Mutating a nanobody against glycine cleavage system protein H

The starting design is a nanobody of 119 residues with no reliably predicted position on its target, glycine cleavage system protein H from Antrihabitans. Every structure here, and the effect of every mutation, is inferred by computation rather than measured.

Target sequence: MATQNWLTVATSTNYFDVPLRISMMPVVAQQIGAVSAVDLPRVGSVVEAGAQCGVVVSAGESTGLYSPVTGRVTIVNDAVSSDPGLAAADPTGAGWLFAVLPSRG

Starting nanobody: QVQLAETGGGLVQPGGARTLSCAASESVSSMFAVGWYRQAPGKPRELVAEITMGGGLIYGDSLKGRFTISRDNAANTVNLQMNNLAPEDTALYYCNARSFRSGRIYDYWGQGTQVTVSS

Predicted starting complex, target first:
């Protein structure tokens, strides 16, 4: 069984201390249909790479979202909370999900 | 309507330990997330720890290692083991659950249980 990661780092910056924006992979966004809800980690929480950090609801089905990085969540995109469809319609633009300040561990 | 009831609060000495328990009126294993938040006087409510539907564990900053969250599906509870408590851990601790209903995600909150760490 393959675990499918739907999230990716939306920025190309690898500098330490720069928050990384996390988004749905564009290839996944093109395939999943209408997104009706997204449950994201809270600001100030610590997510771990490979661990579930959220849920997306698409086509009436819930799918786990797994963090691509380990670190502290610094920002959650309120635009997606208000309009979950942005997460798939413009994943690397307006539909970014949350930002993580990466850990060196 | 999910009802959440916290138990286990009280007074504790610095360096001590305490386990909080949250009983839920609906299955905790079916929630998108279930866990614990805390609020000290004059501060915003903050995440302590939560368990996602798929079993992922999320902790508040610098709390992993001292605090451990677990889910007991048979008892339908979510438990928070707190170790090496310090005065900065003094707060009202709330159980939270999030579930999807009628096309939306809803938050449900307990009334809270006070943990006080004497200085």
């Amino acid at each position: 069984m393959a675990t499918q990661n739907w999230l990716t780092v939306a920025t190309s910056t690898n500098y330490f201390d720069v928050p990384l924006r996390i988004s749905m992979m564009p290839v996944v966004a093109q395939q999943i249909g209408a997104v009706s809800a997204v449950d994201l980690p809270r600001v100030g929480s610590v997510v771990e790479a490979g661990a579930q950090c959220g849920v997306v609801v698409s086509a009436g089905e819930s799918t786990g979202l797994y963090s691509p990085v380990t670190g502290r969540v610094t920002i959650v995109n309120d635009a997606v909370s208000s309009d979950p469809g942005l997460a798939a319609a413009d994943p690397t633009g307006a539909g970014w999900l949350f930002a993580v300040l990466p850990s060196r561990g | 309507q999910v009802q959440l009831a916290e138990t286990g609060g009280g007074l504790v000495q610095p360096g001590g330990a305490r386990t909080l328990s949250c009983a839920a009126s609906e299955s905790v294993s079916s929630m998108f997330a279930v866990g614990w938040y805390r609020q000290a006087p004059g501060k915003p409510r903050e995440l302590v720890a939560e368990i996602t539907m798929g079993g992922g564990l999320i902790y508040g900053d610098s709390l992993k290692g001292r605090f451990t969250i677990s889910r007991d599906n048979a008892a339908n509870t979510v438990n928070l083991q707190m170790n090496n408590l310090a005065p900065e851990d003094t707060a009202l601790y709330y159980c939270n659950a999030r579930s999807f209903r009628s096309g939306r995600i809803y938050d449900y909150w307990g009334q809270g249980t006070q943990v006080t760490v004497s200085s």

Residues are numbered sequentially along each chain, not by an antibody scheme. Each round makes one mutation in the binder and compares the result with the parent sequence, meaning the best design so far.

How would Gly54Asp, in the binder's CDR2 loop, change the interaction with the target? It is predicted to weaken it. Aspartate adds a negative charge and restricts a flexible backbone, but neither version settles into a dependable pose, so no contact explains the loss.

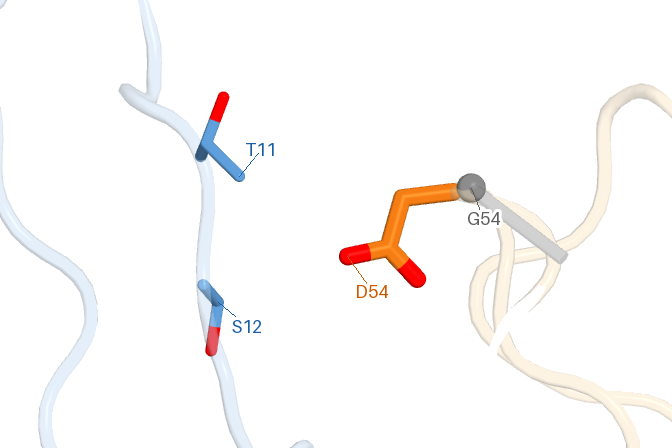
Gly54Asp near target Thr11 and Ser12, with the old binder laid onto the new pose; close-ups show the old side chain in gray, the new in orange and target residues in blue. Throughout, dashed lines are the polar contacts of just the one model drawn; the text follows the consensus of the predictions, so the two can differ.

Is the predicted effect of Phe32Ile, in CDR1, on affinity positive, negative or null? Negative. A flat aromatic ring gives way to a smaller, branched hydrocarbon, and the binder's placement remains uncertain.

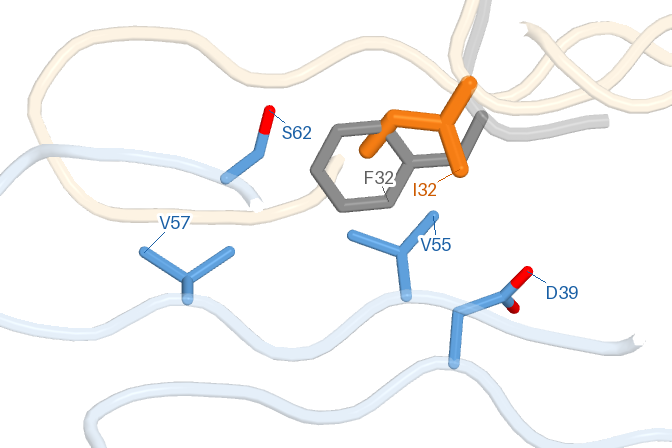
Phe32Ile with target Asp39, Val55, Val57 and Ser62.

Does Phe32Tyr render the binder less effective? Yes, according to the prediction. Tyrosine keeps the ring and adds a hydroxyl, but there is no trustworthy interface in which to judge that group.

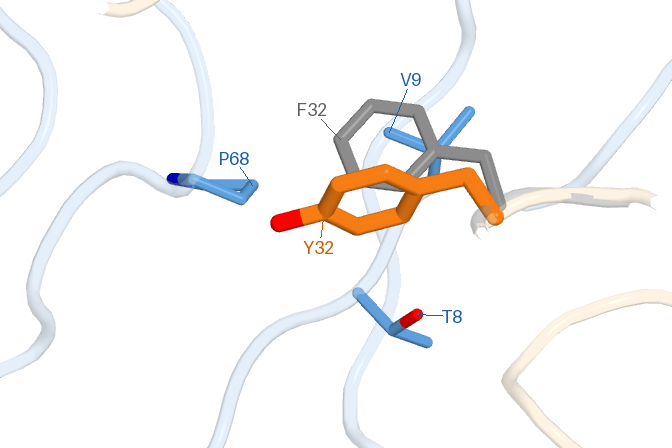
Phe32Tyr near target Thr8, Val9 and Pro68, with the old binder laid onto the new pose.

Does Tyr59Thr, in CDR2, compromise binding relative to the parent sequence? Yes, it is expected to. Threonine retains a hydroxyl while giving up the large aromatic surface. With both poses unresolved, the cause is unknown.

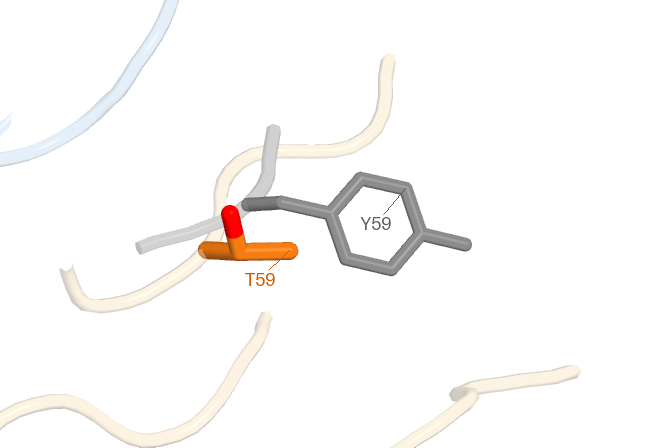
Tyr59Thr, with no target residue close enough to draw.

Suppose we introduce Met31Leu in CDR1: what happens to binding? Predicted binding decreases. Leucine is similarly hydrophobic but branched and less pliable, and neither residue can be assigned a partner on the target.

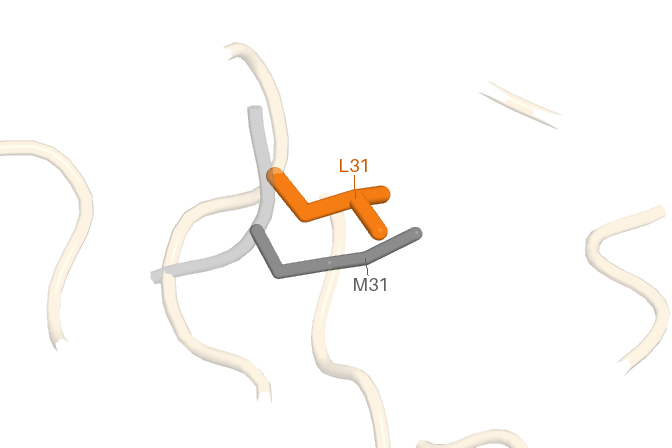
Met31Leu, with no target residue within drawing distance.

Does the Gly56Asp variant bind more tightly or more loosely than the parent sequence? More loosely, by the computation. This second attempt at an acidic residue in CDR2 also leaves the binder without a defined site.

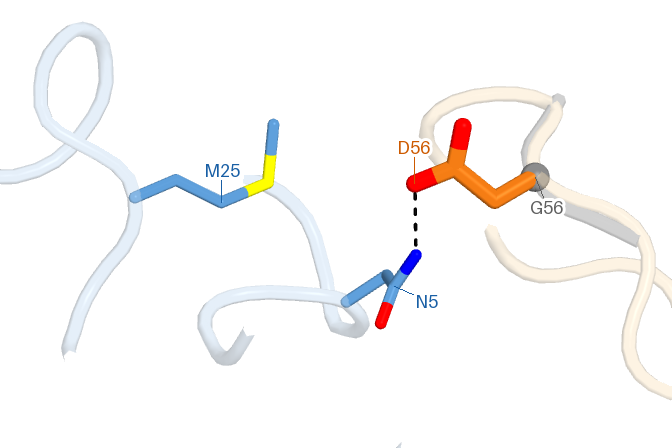
Gly56Asp near target Asn5 and Met25, with the old binder laid onto the new pose.

How would Thr52Ile, also in CDR2, change the interaction? It is expected to weaken it. Isoleucine preserves threonine's branching but loses its hydrogen-bonding hydroxyl. The docking is too uncertain to show whether that matters.

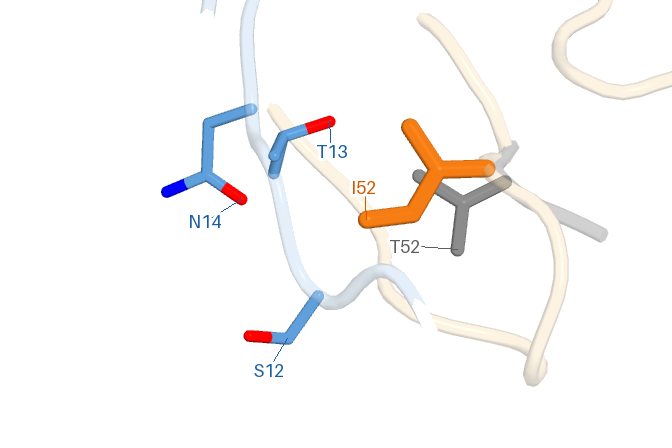
Thr52Ile near target Ser12, Thr13 and Asn14, with the old binder laid onto the new pose.

Does Phe32Met have a positive, negative or null effect on computed affinity? Negative. A flexible, sulfur-containing chain joins isoleucine and tyrosine in falling short of phenylalanine here, again with no reliable contacts to interpret.

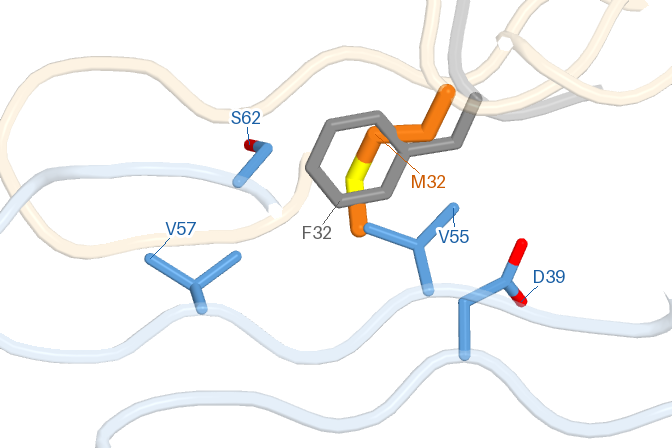
Phe32Met with target Asp39, Val55, Val57 and Ser62.

Does Gly55Gln make the binder less effective? Yes, in the model. It puts a long polar side chain in the middle of CDR2's run of glycines, and no credible pose emerges.

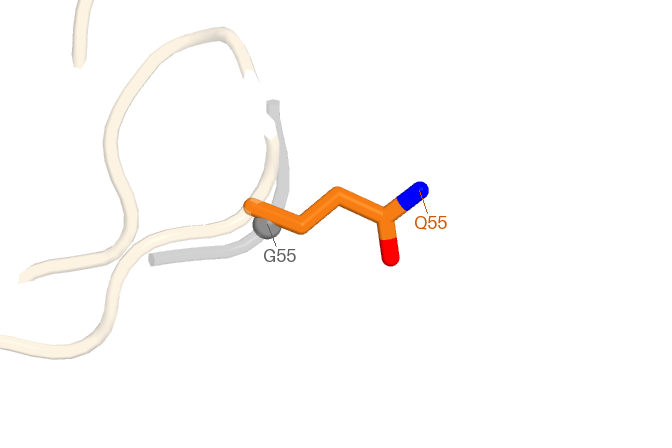
Gly55Gln, with the old binder laid onto the new pose and no target residue close enough to draw.

Does Gly54Tyr compromise binding? Yes, it is predicted to. A bulky ring, like aspartate before it, fares worse than glycine. The loop may need glycine's freedom, though the unsettled poses cannot confirm this.

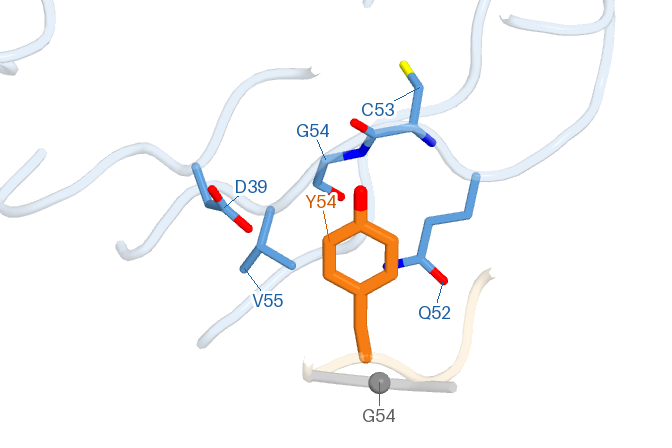
Gly54Tyr near target Asp39, Gln52, Cys53, Gly54 and Val55, with the old binder laid onto the new pose.

If we introduce Thr52Ser, what happens to binding? Modelled binding decreases, and the placement stays undetermined. Serine keeps the hydroxyl and drops a methyl group, so neither the hydroxyl alone nor isoleucine's branching alone reproduces threonine. The original sequence is still the parent.

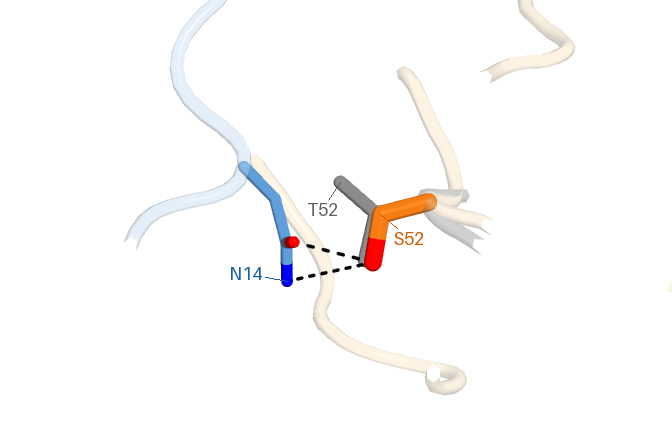
Thr52Ser near target Asn14, with the old binder laid onto the new pose.

Does the Phe100Leu variant, altered in CDR3, bind more tightly or more loosely than the parent sequence? More tightly, the prediction says. Phe100 had no dependable contacts, whereas the binder now takes a defined position with Leu100 resting against target Val57. That valine lies on a strand and offers a small hydrophobic surface, which leucine plausibly fits better than a broad, rigid ring does. Phe100Leu is carried forward.

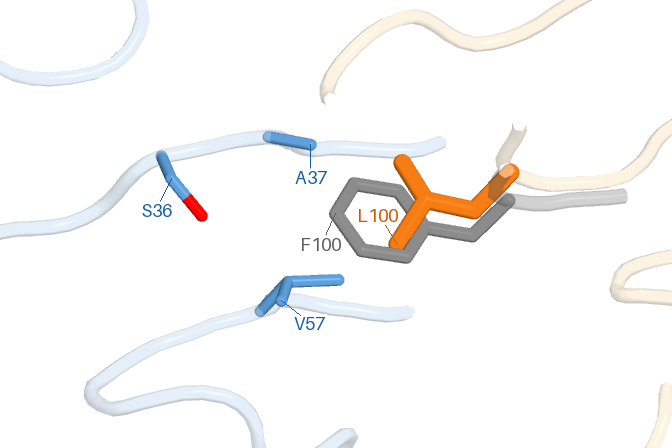
Phe100Leu with target Ser36, Ala37 and Val57.

How would Arg98Glu, in CDR3, change the interaction? It is predicted to weaken it greatly. In the parent sequence, Arg98 forms a salt bridge with target Asp39 and lies against both that residue and target Arg42, despite sharing the latter's positive charge. With glutamate, the defined pose disappears. One might expect an acid to benefit from Arg42, but it would also face the negative Asp39, and the lost salt bridge probably matters more. Arg98 stays.

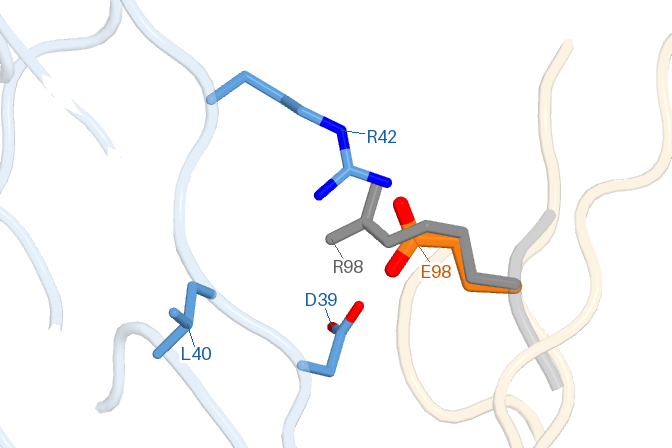
Arg98Glu near target Asp39, Leu40 and Arg42, with the variant laid onto the earlier design's pose.

Is the predicted effect of Phe32Leu on affinity positive, negative or null? Positive. Phe32 touches target Asp39, Val55 and Val57, while Leu32 keeps only Val55. Elsewhere, binder Ile105 comes to rest on target Val57, and the backbone of binder Gly103 makes a hydrogen bond to target Ser36. In exchange, binder Leu47 leaves target Ser45, and binder Asp107 loses its salt bridge with target Arg42.

Removing the ring may give CDR3 room to settle against the valines. Smaller size is not a general rule, however, since isoleucine and methionine both did worse than phenylalanine. They were tested before Leu100 was present, so the difference could reflect either leucine's shape or the changed background. Phe32Leu joins the parent sequence.

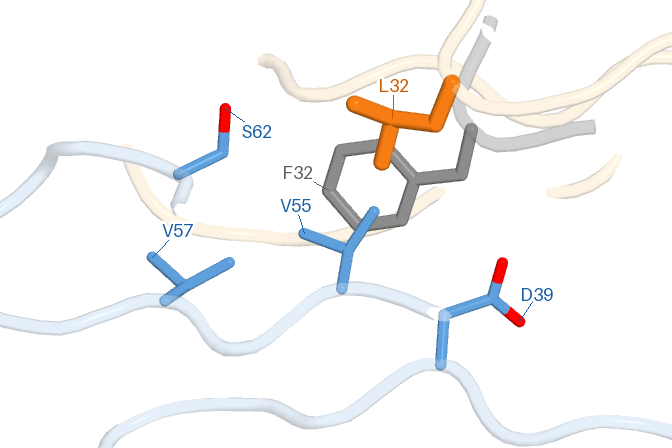
Phe32Leu with target Asp39, Val55, Val57 and Ser62.

Does Arg98Tyr render the binder less effective? Yes, far less, as modelled. Arg98 again pairs with target Asp39 and lies alongside target Arg42, and the tyrosine variant has no reliable pose. Tyrosine offers bulk and a hydroxyl, and it removes the like charge next to Arg42, but it cannot form a salt bridge. Since both an acidic and a neutral replacement do badly, the positive charge reaching Asp39 appears to be what counts. The mutation is discarded.

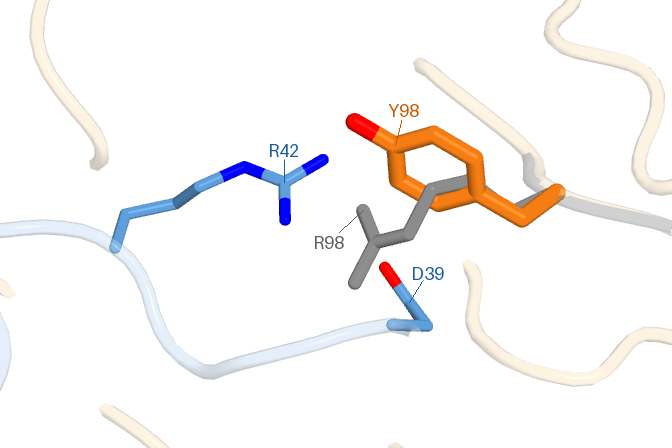
Arg98Tyr near target Asp39 and Arg42, with the variant laid onto the earlier design's pose.

Does Leu100Ile compromise binding relative to the parent sequence? Yes, and the predicted loss is large. Leu100 sits against target Val57, but with isoleucine the whole binder's placement becomes uncertain. The two residues have the same atoms, yet isoleucine branches next to the backbone and leucine one carbon farther out. Together with the poorer showing of phenylalanine, this suggests that the position needs a particular shape as well as hydrophobicity. Leu100 is retained.

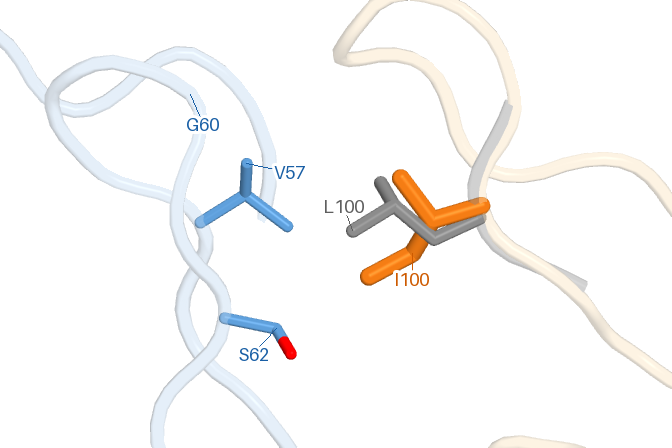
Leu100Ile with target Val57, Gly60 and Ser62.

Suppose we introduce Asp107Gln in CDR3: what happens to binding? Predicted binding increases greatly. Asp107, having already lost its salt bridge, only grazes target Arg42, whereas Gln107 forms a hydrogen bond with it. Binder Leu100 also gains contact with target Glu61, while the hydrogen bond from binder Gly103 to target Ser36 goes. Glutamine is one carbon longer, so it probably reaches Arg42 more easily, and a neutral group that makes its bond can be worth more than an opposite charge that is poorly placed. The mutation is kept.

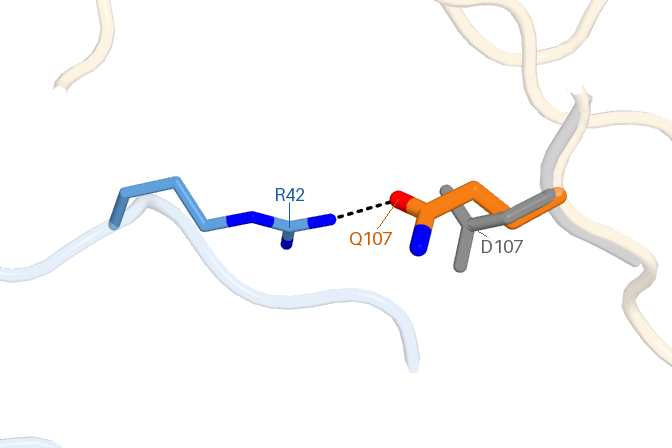
Asp107Gln with target Arg42.

The best design overall combines Phe32Leu, Phe100Leu and Asp107Gln. It is predicted to bind far better than the starting nanobody, and its interface is modelled with confidence.

Final nanobody: QVQLAETGGGLVQPGGARTLSCAASESVSSMLAVGWYRQAPGKPRELVAEITMGGGLIYGDSLKGRFTISRDNAANTVNLQMNNLAPEDTALYYCNARSLRSGRIYQYWGQGTQVTVSS

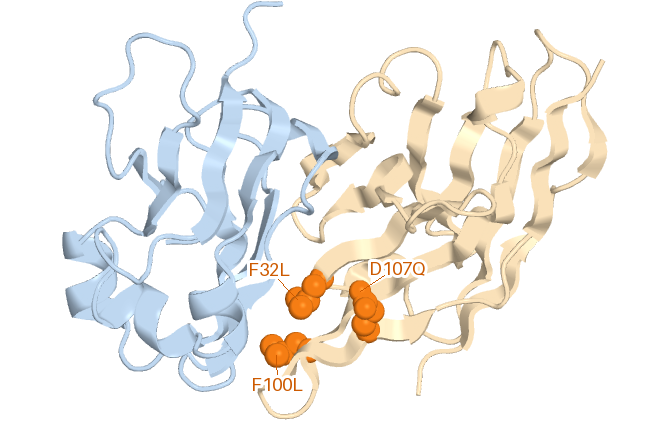
The whole final complex, with the target in pale blue, the binder in pale orange and the side chains that differ from the start as orange spheres.

On this target, the predictions favor aliphatic side chains over the strand surface around Val55 and Val57. Binder Leu32 covers target Val55, Leu100 meets target Val57, Glu61 and Ser62, and Ile105 lies against target Ala37, Asp39 and Val57. Next to this patch they favor a positive charge and a neutral hydrogen-bonding group: binder Arg98 pairs with target Asp39, while binder Gln107 bonds to target Arg42, as does the framework's Tyr37.

CDR2 and the framework extend the modelled interface. Binder Thr52 hydrogen-bonds to the side chain and backbone of target Gln52 and touches Cys53. The backbone of binder Gly54 also bonds to target Gln52, and binder Ile58 rests on target Cys53. Binder Tyr59 and Asp61 make backbone-to-backbone hydrogen bonds with target Val46 and Gly44, respectively. Salt bridges link binder Asp61 to target Arg72 and binder Lys64 to target Glu48. These contacts argue for keeping a small hydroxyl-bearing residue at binder position 52 and those framework charges, though the CDR2 mutations were all tested before a pose emerged and the framework was never varied.

The predictions weigh most heavily against replacing binder Arg98 with an acidic or aromatic residue, putting isoleucine at position 100, or leaving a short acid at 107 where it hardly reaches target Arg42. They favor leucine over phenylalanine at both 32 and 100, arginine at 98 and glutamine at 107.